# Designing a nanobody against UPF0147 protein Sv326_0699

The target is the archaeal UPF0147 protein Sv326_0699.

Target sequence: MAKTNVEQIISLMEEVENDTSIPRNVRKAVTDAKEKMKGDEGELRTRASSAIYLLDEVSNDINMPMHARTQIWTLMSALETVKG

Starting nanobody, numbered sequentially along the chain: ELQLVESGGGLVQAGGSLTVSCAASGDIFSYDFWGWSRQAPGKERELVAEIDGNGETHYADTVKGRFTISRDNAKNTLYLQMNSLKPEDTAMYYCAAFRPGKVRFEWHWGQGTQVTVSG

Here is the predicted structure of the unmutated complex.
Amino acid sequence: MAKTNVEQIISLMEEVENDTSIPRNVRKAVTDAKEKMKGDEGELRTRASSAIYLLDEVSNDINMPMHARTQIWTLMSALETVKG
Amino acid sequence: ELQLVESGGGLVQAGGSLTVSCAASGDIFSYDFWGWSRQAPGKERELVAEIDGNGETHYADTVKGRFTISRDNAKNTLYLQMNSLKPEDTAMYYCAAFRPGKVRFEWHWGQGTQVTVSG
Repeated sequence: MAKTNVEQIISLMEEVENDTSIPRNVRKAVTDAKEKMKGDEGELRTRASSAIYLLDEVSNDINMPMHARTQIWTLMSALETVKG
Repeated sequence: ELQLVESGGGLVQAGGSLTVSCAASGDIFSYDFWGWSRQAPGKERELVAEIDGNGETHYADTVKGRFTISRDNAKNTLYLQMNSLKPEDTAMYYCAAFRPGKVRFEWHWGQGTQVTVSG
């Protein structure tokens, strides 16, 4: 159950990081967030909070395409469910 | 299922204008964004413009002020009016629709229409 949810979030992150229509700084933030979730540094709740922070840093970029902002928001929302 | 078919590409001289169109068959209204991307030879695909169901738009910096995206919901057709064309606008132009899905982001893409700007 928890494994499947985390795997789904990582899969979504991989979709975003591989989409060249998304600005490089946003893709980098997603890659960094994915690495937090895949690492073993701390509890899952702590890793999810770190990932949310990294995504939030790019979420206010006014030059981001609308679909990319929706993708970032979707990832952050999904991470909140894992963070608890 | 949604299908997207582009048309209207061609050869145009620098400084000229061209309109490309994208016809949707299927349920385009369930998609959050409808837009254009382009890919030139040897380059990554890049976003050109997007429009949502309320008419809000986003443009890449490289096309702002020259390109206009619009949608005609009665005809289920998306348009890109391209003015003041430059050789660097030469690319395959793809129509795409996006919505977040339950297990993946859902994208639908057309096959593309070639725009070539000479001069």

All structures and binding outcomes here are computed predictions, and none comes from an experiment.

## 1. Mutant P100I

P100I is worth a look, because it is predicted to impair binding severely compared with the template, meaning the best design so far. In the binder's CDR3, Pro100 rests against target Thr70, whereas the isoleucine mutant has no reliable placement. A larger nonpolar side chain may fit poorly here. The starting design remains the template.

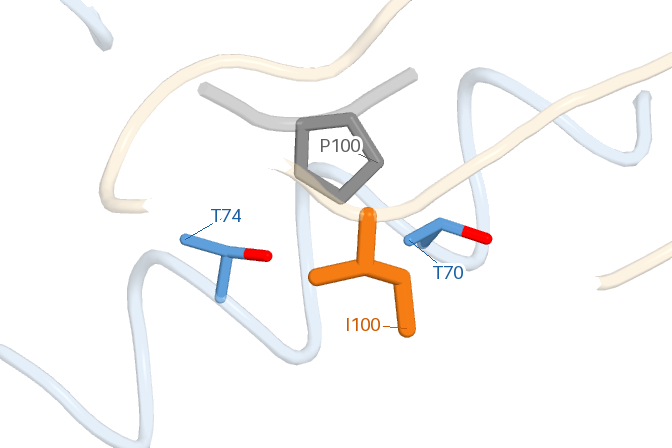
P100I beside target Thr70 and Thr74, with the old side chain gray, the new one orange and target residues blue. Throughout, dashed lines are the polar contacts of just the one model drawn; the text counts only contacts that most of the models share.

## 2. Mutant E50F

Once E50F is made, the binder is expected to grip far more loosely than the template does. Glu50 in CDR2 lies against target Pro65, Met66 and His67, hydrogen bonding to the Met66 and His67 backbone and the His67 side chain. Phenylalanine cannot supply those bonds, which probably explains why no convincing complex emerges. Glu50 stays.

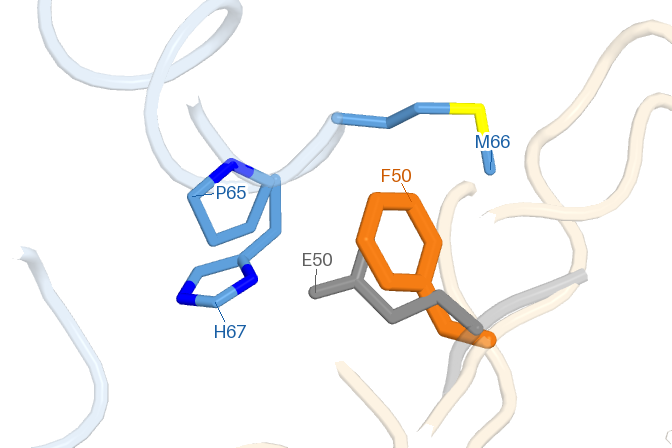
E50F laid onto the template's pose, with target Pro65, Met66 and His67.

## 3. Mutant E56F

I'd call E56F neutral for predicted binding. Either side chain at this CDR2 position only grazes target Met66, so the ring apparently finds little to cover. Elsewhere, binder Leu47 gains contact with target Ser21, while binder Arg45 loses its salt bridge to target Asp19. The template is unchanged.

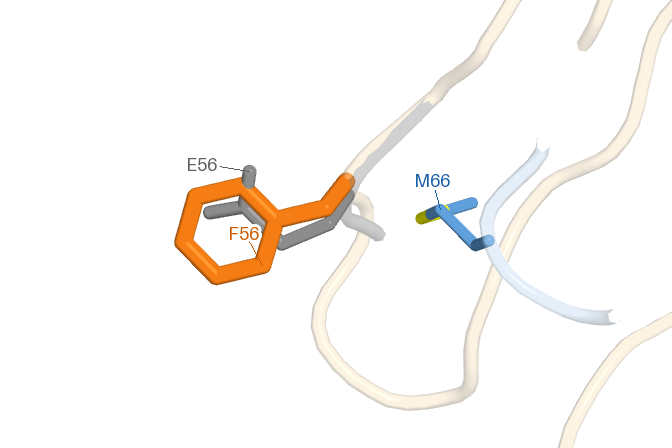
E56F beside target Met66.

## 4. Mutant F33S, R104H

The F33S, R104H mutant is predicted to lose affinity. In CDR1, Phe33 covers target Met66 and His67, but serine only just reaches His67. CDR3 position 104 skims target Leu12 and Glu15 before and after, and binder Asp52 gains contact with Met66. Losing the ring is the likelier cause, although the pairing leaves that open. Neither mutation is kept.

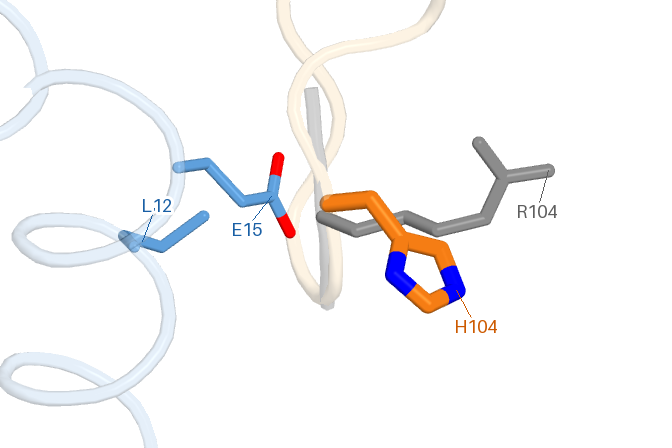
R104H beside target Leu12 and Glu15.

## 5. Mutant G101E

G101E deserves a look, because it leaves predicted binding about where it is. Neither residue at this CDR3 position holds a lasting contact with the target, so the added charge presumably has no partner. Binder Glu50 loses its packing against target His67, at no evident cost. Gly101 stays.

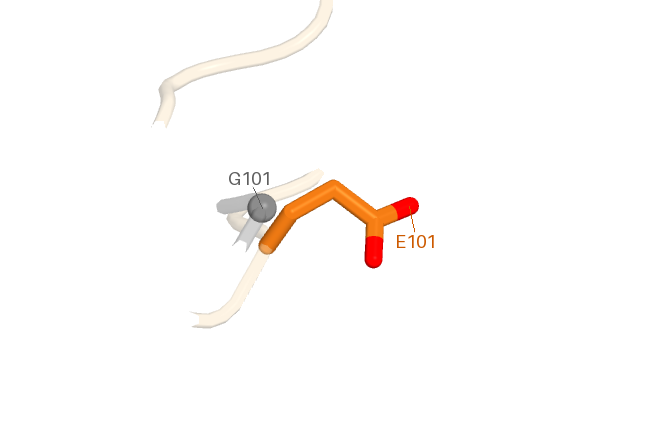
G101E, with no target residue near enough to draw.

## 6. Mutant P100S, R104E

Once P100S and R104E are made, the binder is expected to grip more tightly than the template does. Ser100 trades proline's contact with target Thr70 for a hydrogen bond to target Thr74. Glu104 still brushes target Leu12 but gives up arginine's faint contact with target Glu15.

A small hydroxyl side chain suits a threonine neighbour, making the new bond a plausible explanation, though neither mutation is tested alone. This mutant becomes the template.

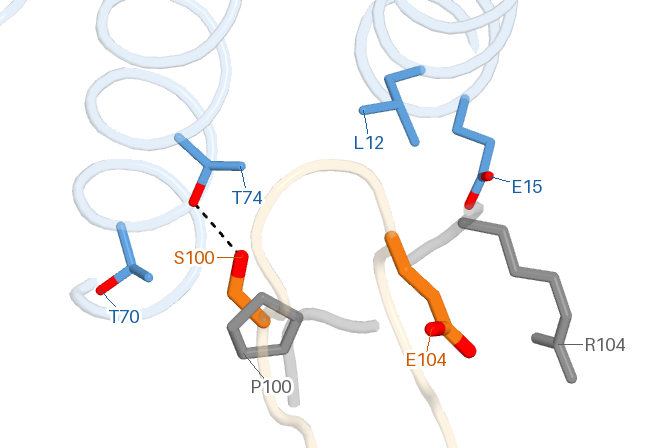
P100S and R104E with target Leu12, Glu15, Thr70 and Thr74.

## 7. Mutant H58Q, K102G

I'd call H58Q with K102G a loser for predicted binding. In CDR2, Gln58 keeps histidine's contacts with target Pro65 and Met66 and adds hydrogen bonds to the backbone of target Met64 and Met66. In CDR3, Lys102 skims target Thr74 and Ala78, and glycine skims only Thr74. These contacts do not explain the loss, though glycine might loosen the loop. The pair is dropped.

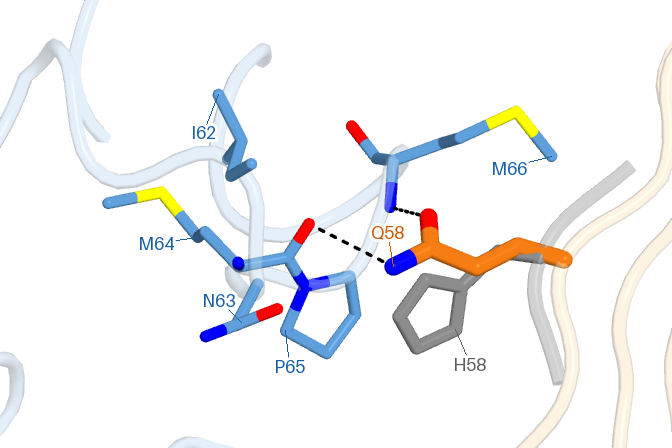
H58Q beside the target stretch from Ile62 to Met66.

## 8. Mutant F33D, T57H

The F33D, T57H mutant is computed to lose a great deal of affinity, and its placement becomes uncertain. Aspartate puts a charge where binder Phe33 meets target Met66 and His67, while CDR2 Thr57 has only a glancing contact with Met66 to lose. A carboxylate probably suits methionine poorly, but the bulkier His57 could also contribute. The template stands.

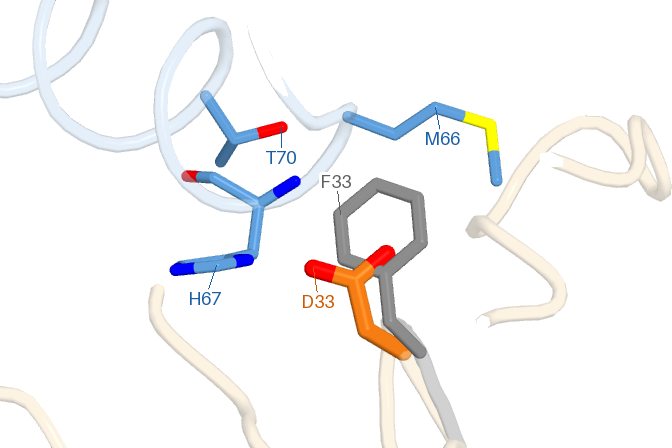
F33D overlaid on the template's pose, with target Met66, His67 and Thr70.

## 9. Mutant S100T, V103M

S100T with V103M is worth examining, because it hardly moves predicted binding. Thr100 keeps the hydrogen bond to target Thr74 and adds contact with target Thr70. Nearby in CDR3, Val103 only grazes target Gln8, Leu12 and Ala78, whereas methionine settles against Gln8, Ile9 and Ala78. Binder Phe98 loses contact with Thr70, perhaps offsetting these additions. Neither mutation is carried forward.

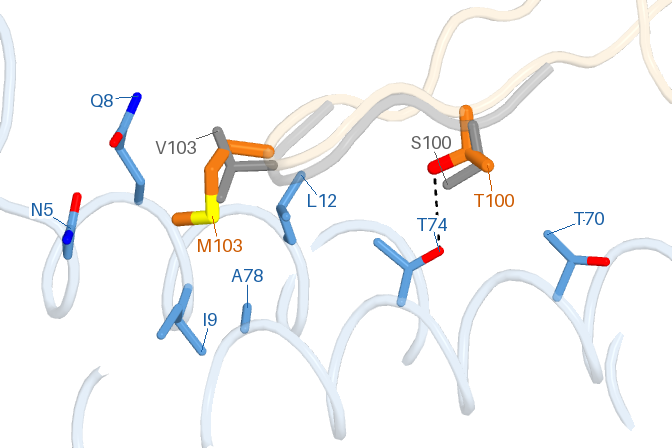
S100T and V103M with target residues including Gln8, Ile9, Thr70, Thr74 and Ala78.

## 10. Mutant E104F

With E104F in place, the modelled grip is about as tight as the template's. Like glutamate, phenylalanine merely brushes target Leu12, which suggests that the ring buries little surface. Binder Phe98 again loses contact with target Thr70. Glu104 stays.

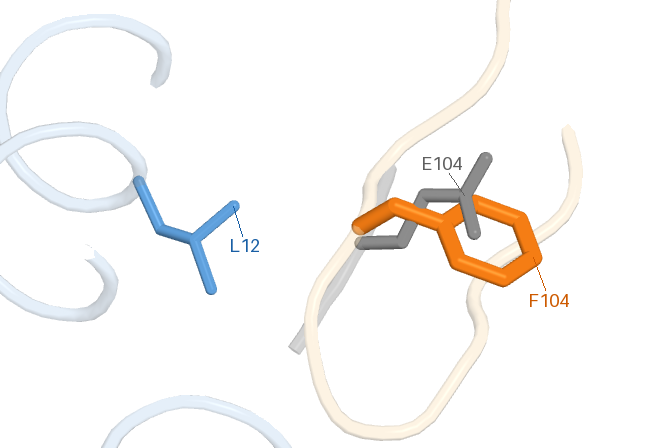
E104F beside target Leu12.

## 11. Mutant E50T, F105S

I'd call E50T with F105S a heavy loser for predicted binding, with no dependable bound arrangement. In the template, CDR3 Phe105 spans target Leu12, Glu15 and Val16 on one helix and Gln71 and Thr74 on another. Serine cannot fill that space, and threonine is probably too short for Glu50's hydrogen bonds to target Met66 and His67. Either mutation could be responsible, and both are discarded.

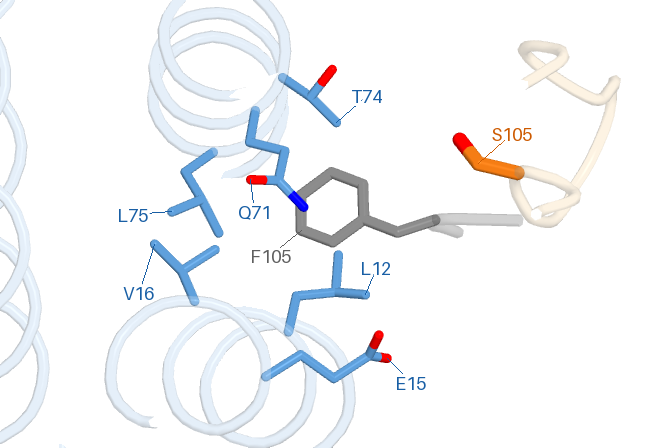
F105S laid onto the template's pose, among target Leu12, Glu15, Val16, Gln71, Thr74 and Leu75.

## 12. Mutant F98L

The F98L mutant is predicted to lose much of its affinity. Phe98 in CDR3 lies against target His67, Thr70 and Gln71, and with leucine the binder finds no trustworthy position. Since leucine is also hydrophobic, the site seems to need the reach or flat face of the ring. Phe98 stays.

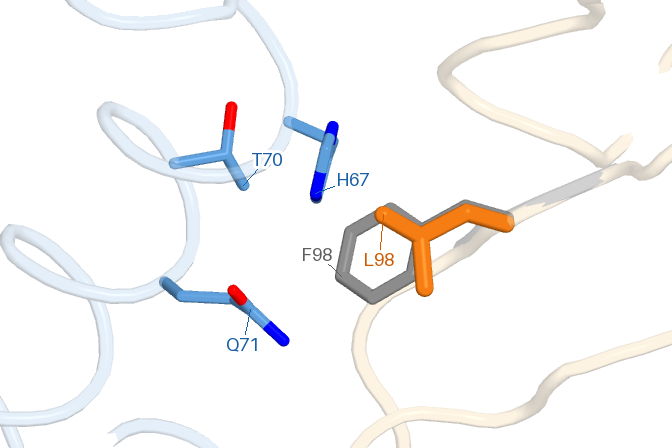
F98L overlaid on the template's pose, with target His67, Thr70 and Gln71.

## 13. Mutant I51L, D52T

I51L with D52T merits attention, because it sharply impairs computed binding. Binder Ile51 and Asp52 make only marginal contact with target Met66, yet the mutant cannot be placed with confidence. Direct contacts do not account for this, though the pair may disturb the CDR2 shape that positions Glu50. The template is retained.

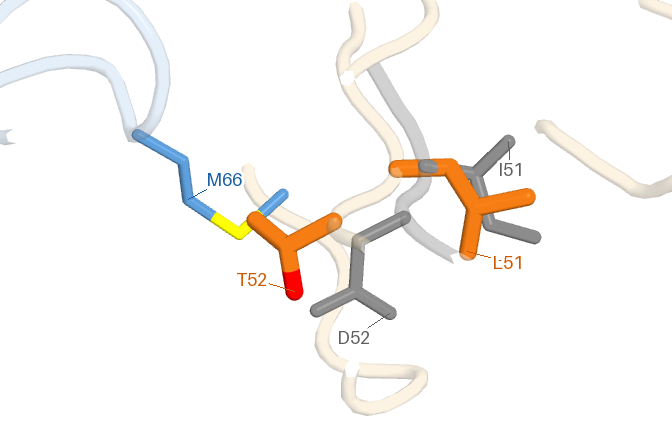
I51L and D52T laid onto the template's pose, near target Met66.

## 14. Mutant F33H, S100K

Once F33H and S100K are made, the expected grip is far looser than the template's, and no clear binding mode remains. Histidine offers a more polar ring where Phe33 meets target Met66 and His67. Lysine puts a long, charged chain where Ser100 hydrogen bonds to target Thr74. Both are plausible mismatches whose effects cannot be separated, and neither is kept.

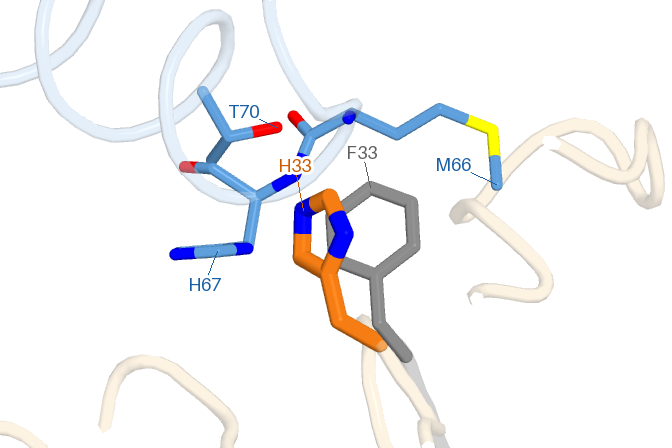
F33H overlaid on the template's pose, with target Met66, His67 and Thr70.

## 15. Mutant F98P

I'd call F98P a major loss for predicted binding. Proline removes the ring that meets target His67, Thr70 and Gln71, and the modelled complex becomes unreliable. Proline may also strain the backbone, but the similar result with leucine points to the missing ring. Phe98 is retained.

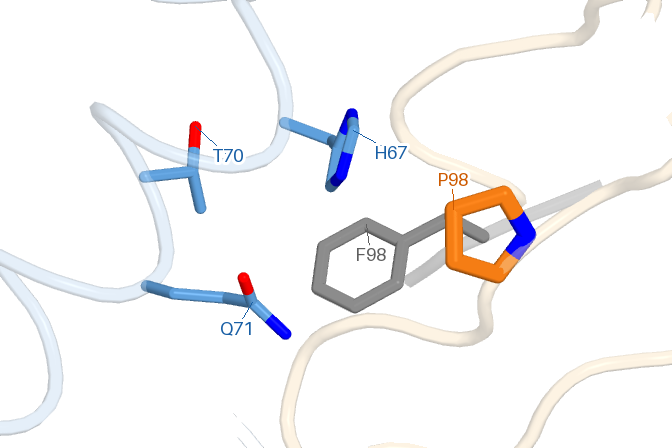
F98P laid onto the template's pose, with target His67, Thr70 and Gln71.

## 16. Mutant E104Y

The E104Y mutant is expected to keep roughly the template's affinity. Tyrosine, like glutamate, only skims target Leu12, and contact between binder Phe98 and target Thr70 again lapses. With acidic and aromatic residues faring alike, position 104 looks peripheral. The template is unchanged.

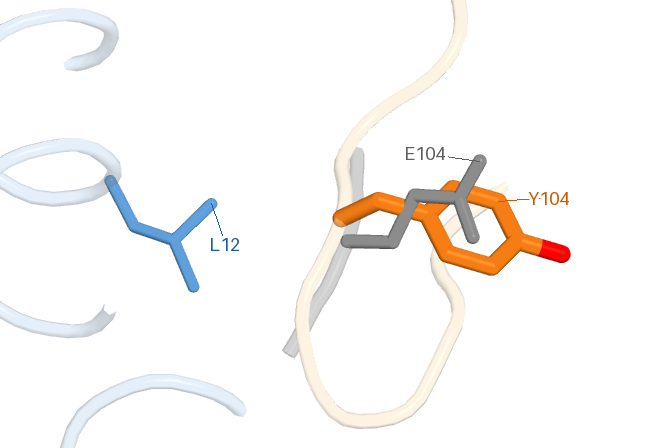
E104Y beside target Leu12.

## 17. Mutant W107S

W107S is worth a look, because it impairs predicted binding. Trp107 in CDR3 leans on target His67, whereas serine holds no steady contact. Binder Phe98 also loses its packing against target Thr70 and Gln71, as does binder Glu50 against target Met66, so the large ring may brace the surrounding interface.

Binder Glu44 gains a salt bridge to target Arg27 and binder His58 meets target Asn63, but these evidently do not compensate. Trp107 stays.

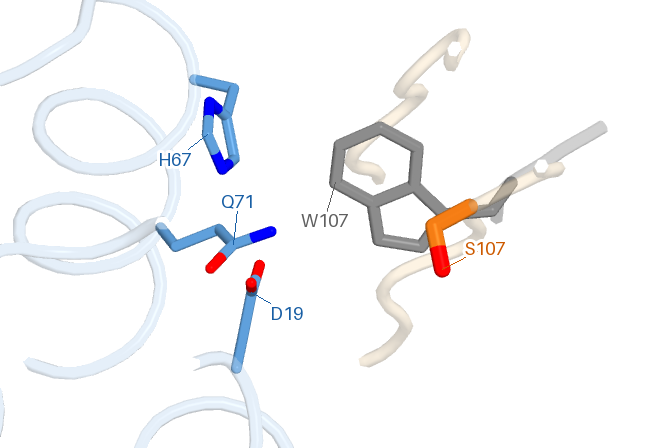
W107S with target Asp19, His67 and Gln71.

## 18. Mutant F98L, F105Y

With F98L and F105Y made, the binder is predicted to hold on far more loosely than the template, without a well-defined position. Leucine again removes the ring facing target His67, Thr70 and Gln71, while tyrosine adds a hydroxyl where Phe105 sits by target Leu12 and Val16. F98L alone already causes a large drop, so we learn little about Tyr105. Both are set aside.

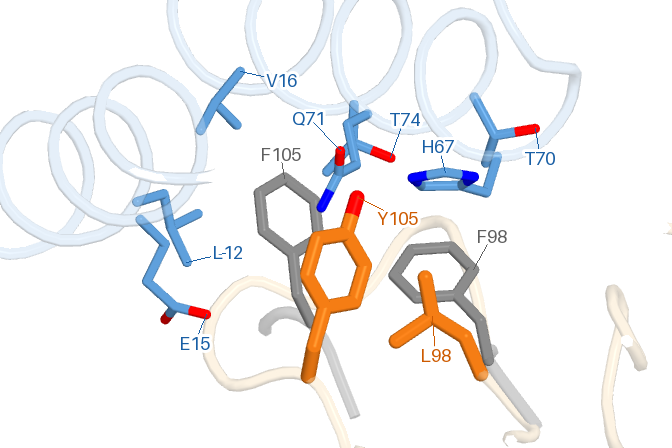
F98L and F105Y overlaid on the template's pose, with target residues including Leu12, Val16, His67 and Gln71.

## 19. Mutant V103L

I'd call V103L a winner for predicted binding. Where valine only brushes target Gln8, Leu12 and Ala78, Leu103 rests against Gln8 and hydrogen bonds to it through the binder's backbone. Leucine's shape may seat the loop so that this bond can form. Length alone seems insufficient, since methionine gives no gain when paired with S100T. V103L is carried forward.

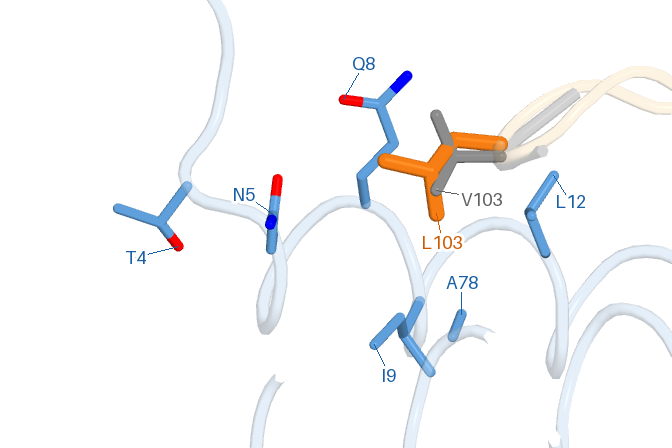
V103L with target Thr4, Asn5, Gln8, Ile9, Leu12 and Ala78.

## What this target wants from a binder

The best design overall carries P100S, V103L and R104E. It is predicted to bind better than the starting nanobody, and its interface is modelled with confidence.

Final sequence: ELQLVESGGGLVQAGGSLTVSCAASGDIFSYDFWGWSRQAPGKERELVAEIDGNGETHYADTVKGRFTISRDNAKNTLYLQMNSLKPEDTAMYYCAAFRSGKLEFEWHWGQGTQVTVSG

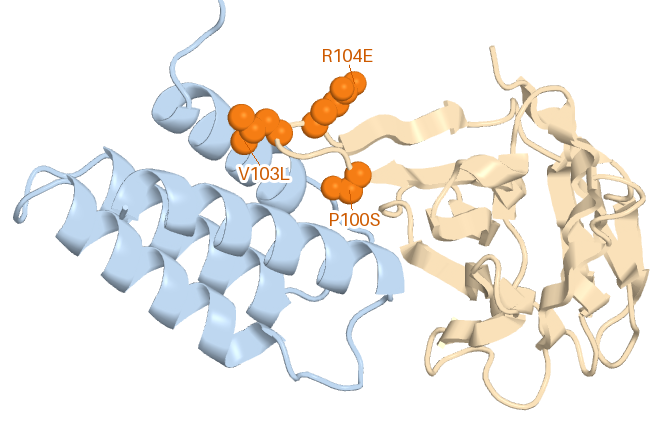
The whole final complex, with the target pale blue, the binder pale orange and side chains that differ from the start as orange spheres.

The predictions favor aromatic side chains around target Met66 and His67, supplied by binder Phe33, Phe98 and Trp107, together with Glu50 as a hydrogen bond acceptor. Single mutations support keeping Glu50, Phe98 and Trp107. The case for Phe33, and for Phe105 bridging the target's helices, rests on contacts and paired mutations. Binder His58 and framework Leu47 cover target Pro65, while framework Glu44 and Arg45 meet target Thr20, although these framework positions are untested.

The predicted gains lie in CDR3. They favor leucine at binder position 103, against target Gln8, and probably a small hydroxyl side chain at 100, within reach of target Thr74. Position 104 accepts glutamate, phenylalanine or tyrosine about equally.

The predictions argue against shrinking the central rings, replacing Glu50 with a nonpolar residue or putting a bulky side chain at 100. Paired mutations also suggest avoiding polar residues at 33 and taking care with Ile51 and Asp52, however slight their contacts. Adding rings at the fringe, at binder positions 56 and 104, brings no predicted benefit.